# Mutating a minibinder against a PX domain

The target is a PX domain-containing protein from jawed vertebrates, and the binder is a 63-residue helical miniprotein.

Target sequence: MFPEQQKEEFVSVWVRDPRIQKEDFWHSYIDYEICIHTNSMCFTMKTSCVRRRYREFVWLRQRLQSNALLVQLPELPSKNLFFNMNNRQHVDQRRQGLEDFLRKKGLVIIMTLDFH

Starting binder: PEIAAALLPPPGPASIAAFLLYAFLFVDGSLDEFRAFYRRLLRAAGGGEDVEEILEEEDEDDD

Folding the sequences together gives this model.
Amino acid sequence: MFPEQQKEEFVSVWVRDPRIQKEDFWHSYIDYEICIHTNSMCFTMKTSCVRRRYREFVWLRQRLQSNALLVQLPELPSKNLFFNMNNRQHVDQRRQGLEDFLRKKGLVIIMTLDFH
Amino acid sequence: PEIAAALLPPPGPASIAAFLLYAFLFVDGSLDEFRAFYRRLLRAAGGGEDVEEILEEEDEDDD
Repeated sequence: MFPEQQKEEFVSVWVRDPRIQKEDFWHSYIDYEICIHTNSMCFTMKTSCVRRRYREFVWLRQRLQSNALLVQLPELPSKNLFFNMNNRQHVDQRRQGLEDFLRKKGLVIIMTLDFH
Repeated sequence: PEIAAALLPPPGPASIAAFLLYAFLFVDGSLDEFRAFYRRLLRAAGGGEDVEEILEEEDEDDD
């Protein structure tokens, strides 16, 4: 009974630690810490933390969509023209949506493609 | 050193998507570096003319 249960992919991803960054005097943006912990791509656990901003998620989704794969990609949280980076509720809602995007099965499928 | 490039046979569409997502999640790099990497992948796959249009998206990046 137990030996049949192979550990398949395990993907744990978090989007956390939003921070306001200054691009110049007039422009600020938020970036987020993307942390991932997974065993799905190799024989060992791999852990990474990098910081990304919302615009980079948009770019990623566009490029994934352009390469098609015939995979239904999840939606990103909306751009929301009234988004206010000083509003904790707005920031947390976007943070959560970005986390949900990375956790959806469409993205997990791409993460588990064979890298041999 | 091109971490993503170190891995690979010629890319097909599925491989391009996987490499982009991998780089996005695991490789510390700027968007400009990812765009350059993507342009190289497209040229290797025979898609060369769209490369310049990809660069033009930078102007709309308000978060």

The site spans the target's helix from Arg55 to Asn67, strands bearing Ile36, Ser48 and Arg52, and a hydrophobic stretch around Met111. All structures and binding effects here are inferred by computation, not observed. Each step mutates the baseline, the best binder so far.

## Step 1: A17R/Y22Q/E58D

Problem: Binder Ala17 grazes target Leu64, Asn67 and Ile110, Tyr22 touches target Met41 and hydrogen-bonds to Lys46, and Glu58 brushes target Arg55. Should this variant be prioritized?

Solution: No, predicted binding falls. Arg17 forms a salt bridge with target Asp114, Gln22 hydrogen-bonds to target Cys42 and Thr44, and Asp58's backbone bonds to target Arg55. Lost contacts from binder Ile16 and Leu21 may outweigh these additions.

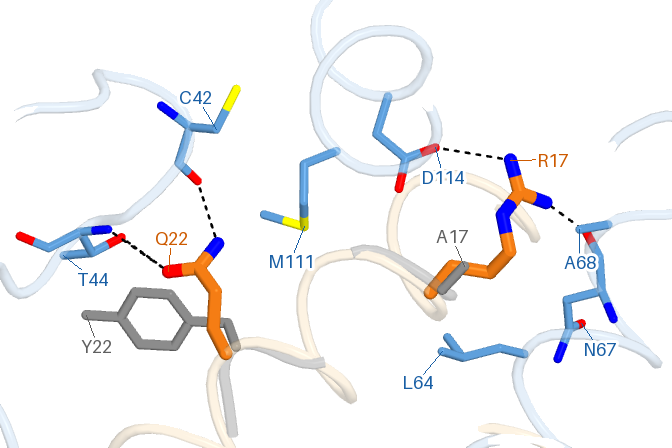
Y22Q and A17R near target Cys42, Thr44, Asn67 and Asp114, with old side chains gray, new ones orange and target residues blue. Throughout, dashed lines are the polar contacts of just the one model drawn; the text counts only contacts that most of the models share.

## Step 2: A14M/L20A/L21P

Problem: In the binder's second helix, Ala14 skims target Leu113, Leu20 meets target Trp59 and Arg63, and Leu21 meets target Leu107, Ile110 and Met111. How does this variant compare?

Solution: It probably underperforms the baseline badly, and cannot be placed reliably. Proline may disrupt the helix while alanine removes hydrophobic bulk.

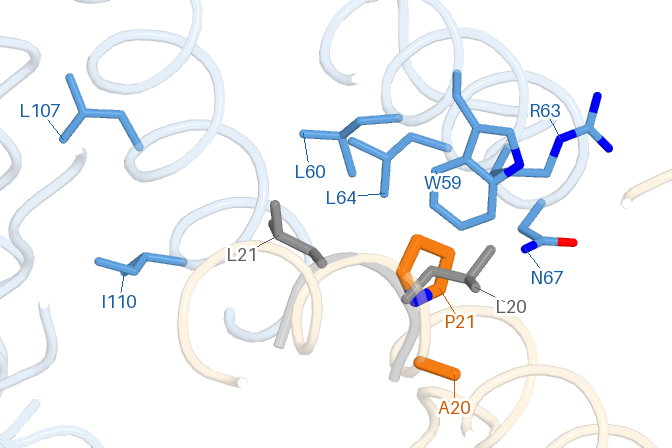
L21P and L20A near target Trp59, Arg63, Leu107 and Ile110.

## Step 3: S15Q/A17R/V27E

Problem: Binder Ser15 has no lasting contact, Ala17 lies near target Leu64 and Asn67, and Val27's backbone hydrogen-bonds to target Arg52. Would this variant bind less well?

Solution: No, it is predicted to bind better and becomes the baseline. Arg17 lies along target Leu64, Asn67 and Ala68, bonding to Asn67's backbone. Glu27 keeps the backbone bond, and Gln15 stays free. Arginine's reach may help, though it also appears in step 1's loss.

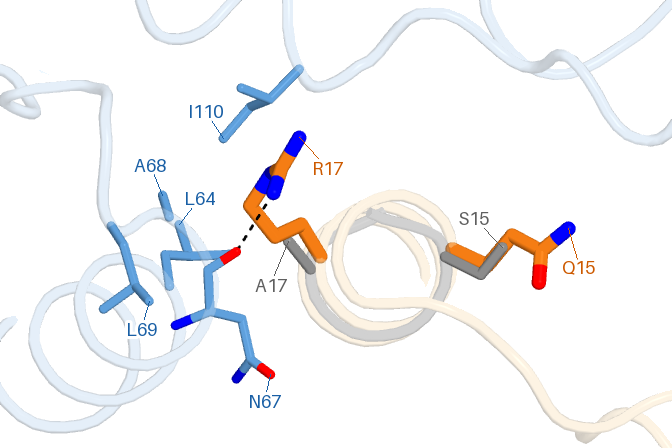
A17R and S15Q with target Leu64, Asn67 and Ala68.

## Step 4: R17W

Problem: Binder Arg17 rests against target Leu64, Asn67 and Ala68. Is tryptophan here a gain or a loss?

Solution: Seemingly a large loss in predicted binding. Trp17 reaches further, to target Val71, Leu73 and Ile110, and trades Asn67's backbone for Leu64's as its hydrogen-bond partner. The added contacts do not explain the drop; perhaps the rigid ring fits less comfortably than a flexible chain.

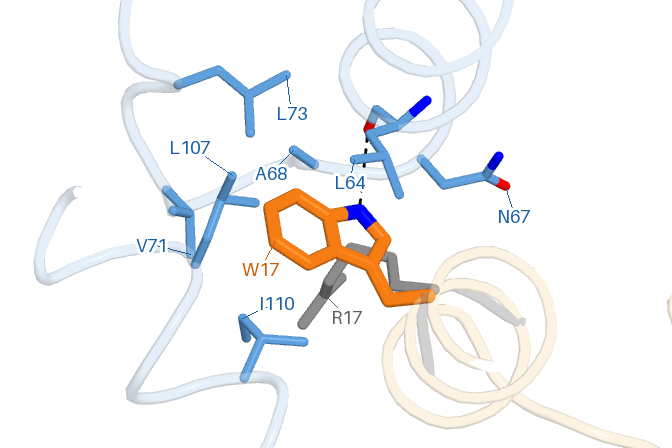
R17W among target Leu64, Asn67, Val71 and Leu73.

## Step 5: F26I/G47R/D61E

Problem: Binder Phe26 contacts target Ile36, Met41, Lys46 and Ser48, loop residue Gly47 has no partner, and Asp61 grazes target Arg55 and Lys79. Does this variant deserve priority?

Solution: Yes, predicted binding rises, making it the baseline. Ile26 meets target Phe43, Arg47 hydrogen-bonds to target Asn67, and Glu61 makes no lasting contact. The new bond or the repacking could be responsible.

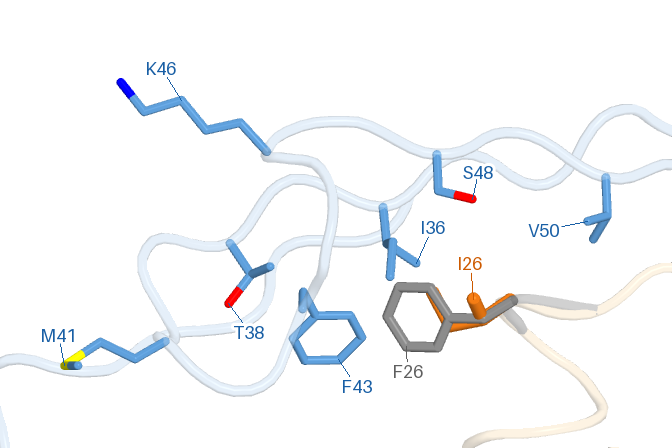
F26I near target Ile36, Met41, Phe43 and Ser48.

## Step 6: Y22L/F24Q/F34L

Problem: Binder Tyr22 touches target Phe43, Phe24 nestles among target Ile34, Arg52, Glu56, Phe57 and Leu60, and Phe34 meets target Arg52 and Trp59. How does replacing all three fare?

Solution: The variant probably falls far short of the baseline, with no dependable modelled complex. Polar glutamine in Phe24's largely hydrophobic pocket is a plausible cause.

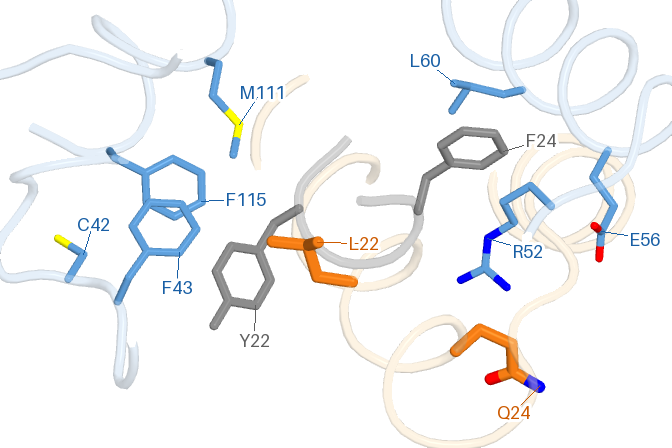
F24Q and Y22L, overlaid on the baseline's pose, with target Phe43, Arg52 and Leu60.

## Step 7: F24Y/I26V/F34E

Problem: Binder Phe24 fills that pocket, Ile26 touches target Phe43, and Phe34 leans on target Arg52 and Trp59. Would this variant bind more weakly?

Solution: Yes, far more weakly by prediction, and its position is uncertain. Tyrosine may bury an unpaired hydroxyl, while glutamate puts charge against the tryptophan's ring.

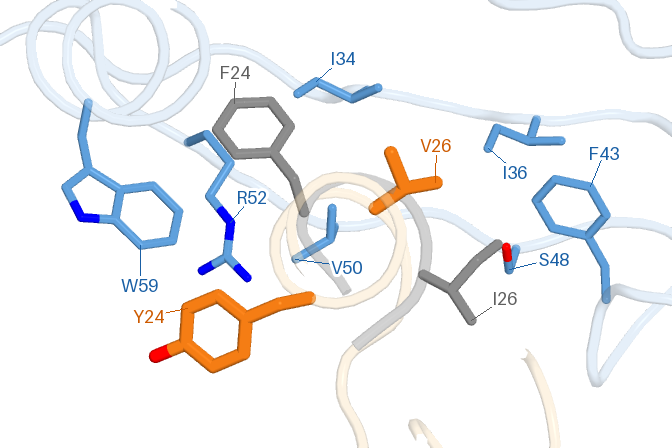
F24Y and I26V near target Ile34, Phe43 and Arg52.

## Step 8: P13M/A18G/R35I

Problem: Binder Pro13 touches target Asn67, Ala18 touches target Asp114 and Phe115, and Arg35 lies against target Trp59. Gain or loss?

Solution: Apparently a large loss in computed binding. Met13 and Ile35 keep their partners, but Gly18 only brushes target Ile110, and binder Ile16 and Arg47 lose target Asn67. Glycine may loosen the helix.

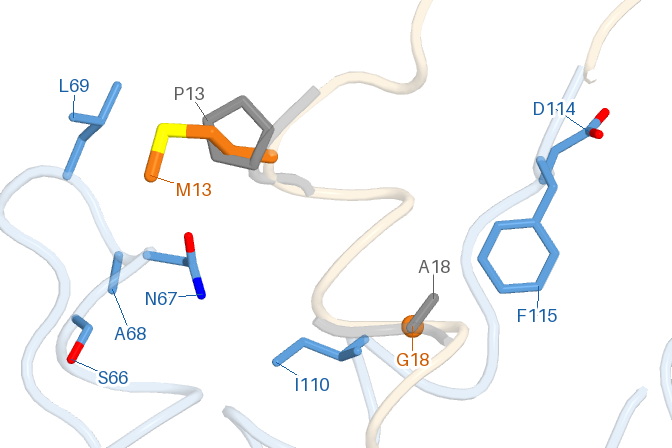
P13M and A18G near target Asn67, Ile110 and Phe115.

## Step 9: F34L

Problem: Phe34, in the binder's third helix, contacts target Arg52 and Trp59. Is this mutation worth prioritizing?

Solution: Yes, predicted binding rises, and it joins the baseline. Leu34 touches only target Trp59, where a smaller hydrophobic side chain may fit more easily. This suggests that step 6's loss comes from its other mutations.

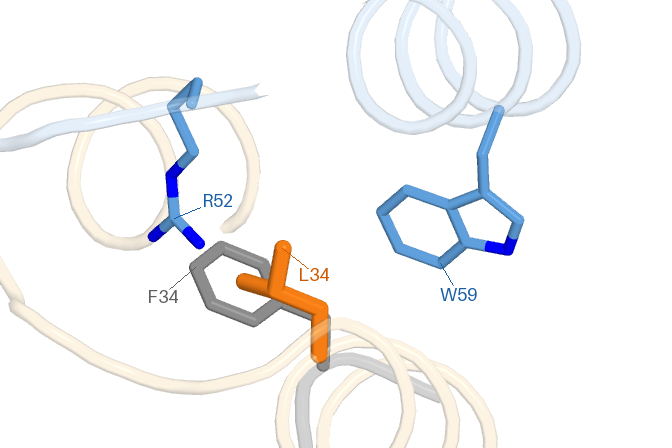
F34L beside target Arg52 and Trp59.

## Step 10: A14E/A18S/F19Y

Problem: Binder Ala18 touches target Phe115, while Ala14 and Phe19 lack steady partners. How does this variant measure up?

Solution: It probably matches the baseline, which stays. Glu14 grazes target Leu113, Ser18 grazes target Ile110, and Tyr19 stays free. These peripheral positions seem to tolerate polar groups.

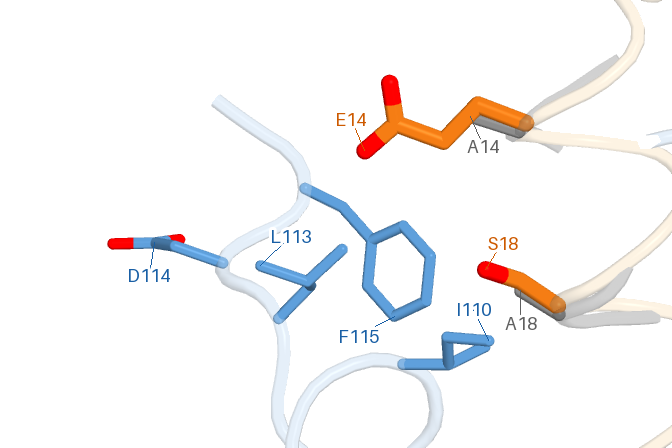
A18S and A14E near target Ile110, Leu113 and Phe115.

## Step 11: Q15F/L20D/E58Q

Problem: Binder Leu20 sits against target Arg63 and Leu64, while Gln15 and Glu58 make no lasting contact. Would binding suffer?

Solution: Yes, predicted binding is far weaker, and no trustworthy pose emerges. Despite the nearby arginine, aspartate probably cannot replace leucine's hydrophobic contact, an inference consistent with step 2.

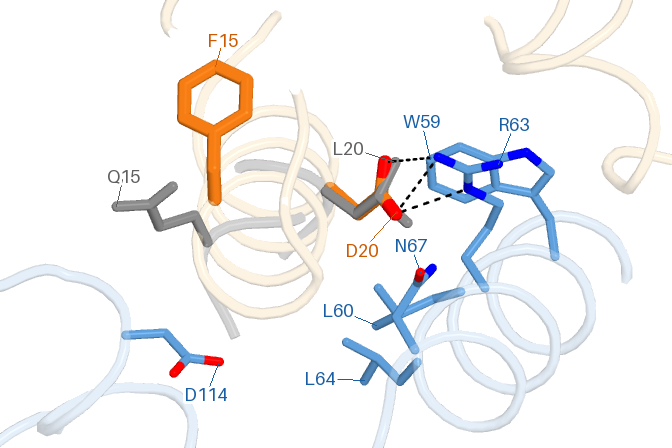
L20D and Q15F with target Trp59, Arg63 and Leu64.

## Step 12: R17H/F24V/L34N

Problem: Binder Arg17 hydrogen-bonds to target Asn67's backbone, Phe24 sits by target Phe57 and Leu60, and Leu34 touches target Trp59. Is this a gain or a loss?

Solution: Seemingly a heavy predicted loss, without a reliable placement. Histidine shortens the reach, valine may underfill the pocket, and asparagine is polar; any could be responsible.

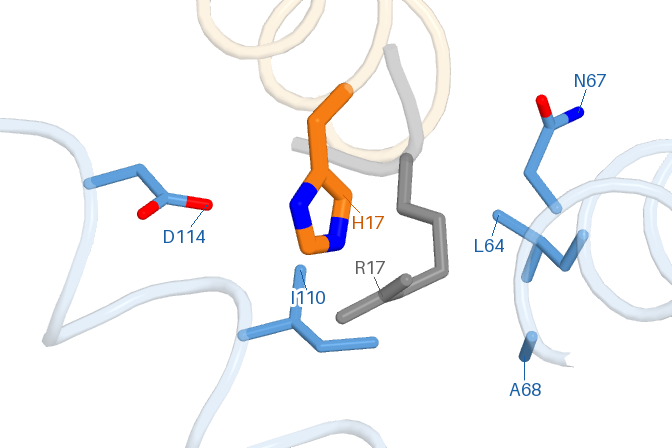
R17H, overlaid on the baseline's pose, with target Leu64, Asn67 and Ala68.

## Step 13: F19L

Problem: Binder Phe19 has no steady partner on the target. Should leucine be prioritized here?

Solution: There is no particular reason to, as predicted binding is about unchanged, and the baseline stays. Leu19 only skims target Phe115, so this position probably contributes little.

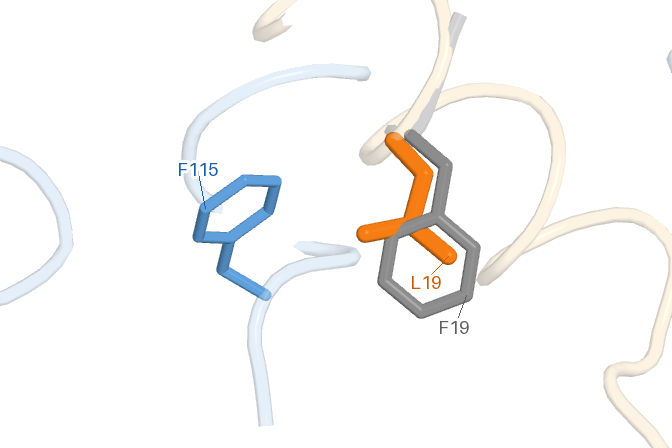
F19L near target Phe115.

## Step 14: P13S/Y22Q/I54A

Problem: Binder Pro13 touches target Asn67, Tyr22 touches target Phe43, and Ile54 brushes target Arg63. How does this variant compare?

Solution: It probably outperforms the baseline, and replaces it. Ser13 and Ala54 keep similar contacts. Gln22 retains target Phe43 and hydrogen-bonds to the backbone of Cys42 and Thr44. An amide suits that loop, but step 1 has similar bonds and loses, so context or the accompanying mutations likely matter.

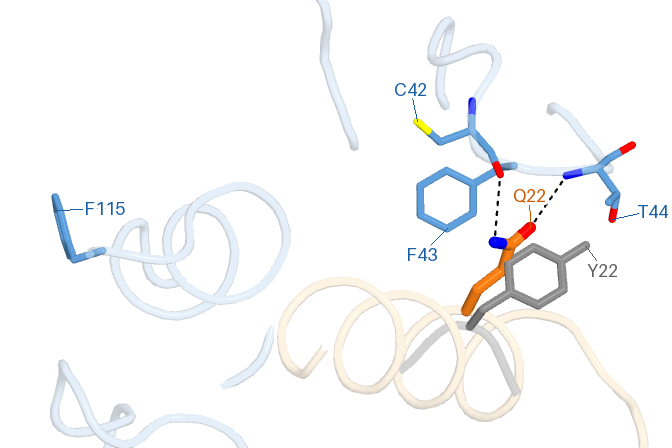
Y22Q beside target Cys42, Phe43 and Thr44.

## Step 15: L21M

Problem: Binder Leu21 contacts target Met111. Would methionine bind less well?

Solution: No, about as well by prediction, so leucine stays. Met21 adds target Leu60, Leu64 and Leu107, while binder Gln22 loses its bond to target Thr44. The effects may cancel, or the extra contacts may matter little.

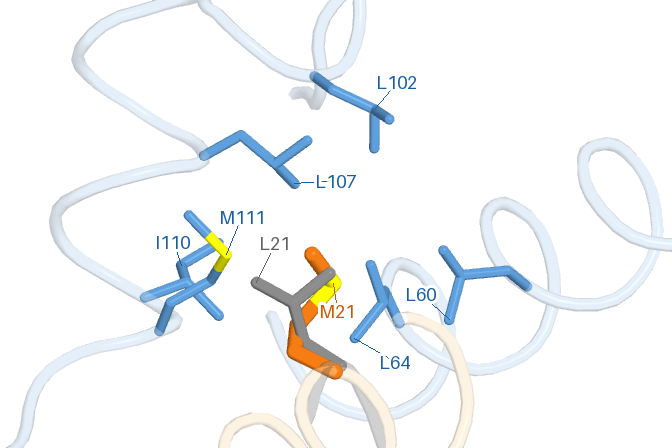
L21M among target Leu60, Leu64, Leu107 and Met111.

## Step 16: F19L/D28P/E58D

Problem: Binder Phe19 is free, loop residue Asp28 grazes target Val50, and Glu58 grazes target Arg63. Gain or loss?

Solution: Seemingly a loss in modelled binding. Leu19 meets target Phe115, Pro28 meets target Val50, and Asp58 hydrogen-bonds to target Trp59. However, binder Gln22 trades its two loop bonds for one to target Met111, and binder Leu25 leaves target Ile36. Proline may distort the binder's loop, though E58D also features in step 1's loss.

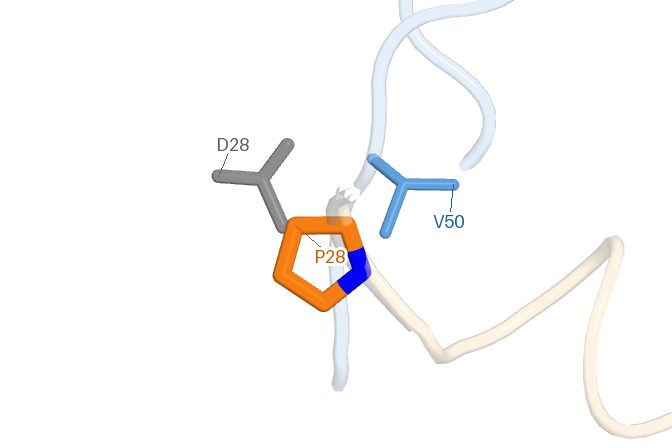
D28P beside target Val50.

## Step 17: L21G/E57K/D62K

Problem: Binder Leu21 touches target Met111, while Glu57 and Asp62 form salt bridges with target Arg63 and Arg55, respectively. Should this variant take priority?

Solution: Not particularly, since predicted binding stays about level, and the baseline stands. Gly21 scarcely reaches the target, Lys57 rests against target Arg63, and Lys62 is free. Leu21's bulk and both salt bridges appear dispensable, suggesting that proline's trouble in step 2, if any, lies in the backbone.

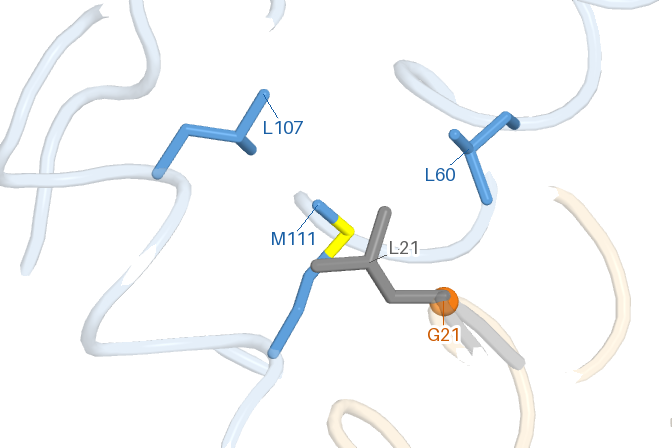
L21G near target Leu60, Leu107 and Met111.

## What the target wants

The best design comes from step 14, retains the mutations of steps 3, 5 and 9, and is predicted to bind far better than the start.

Final binder: PEIAAALLPPPGSAQIRAFLLQAFLIEDGSLDELRAFYRRLLRAAGRGEDVEEALEEEDEEDD

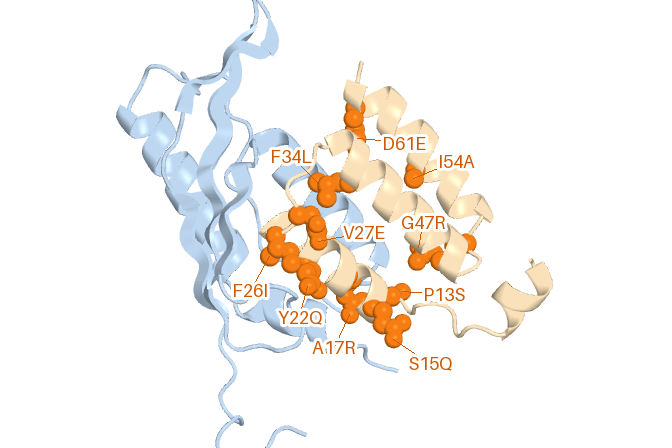
The whole final complex, with target pale blue, binder pale orange and side chains that differ from the start as orange spheres.

The predictions favor a hydrophobic center: binder Phe24 by target Phe57 and Leu60, Leu20 against target Leu64, and Leu25 and Ile26 by target Ile36 and Phe43. Against target Trp59, leucine is preferred to phenylalanine at binder position 34, the only gain from a single mutation.

Around this center, the favored design hydrogen-bonds to target Asn67 through Arg17, Tyr38 and Arg47, to the target's Cys42–Thr44 loop through Gln22, and to target Arg52 through its backbone. Binder positions 14, 19 and 21 and the acidic residues at 57 and 62 look more forgiving.

The predictions argue against tryptophan at binder position 17 and, from combined mutations only, against replacing Phe24 or Leu20, polar residues at 34, glycine at 18 and proline at 21.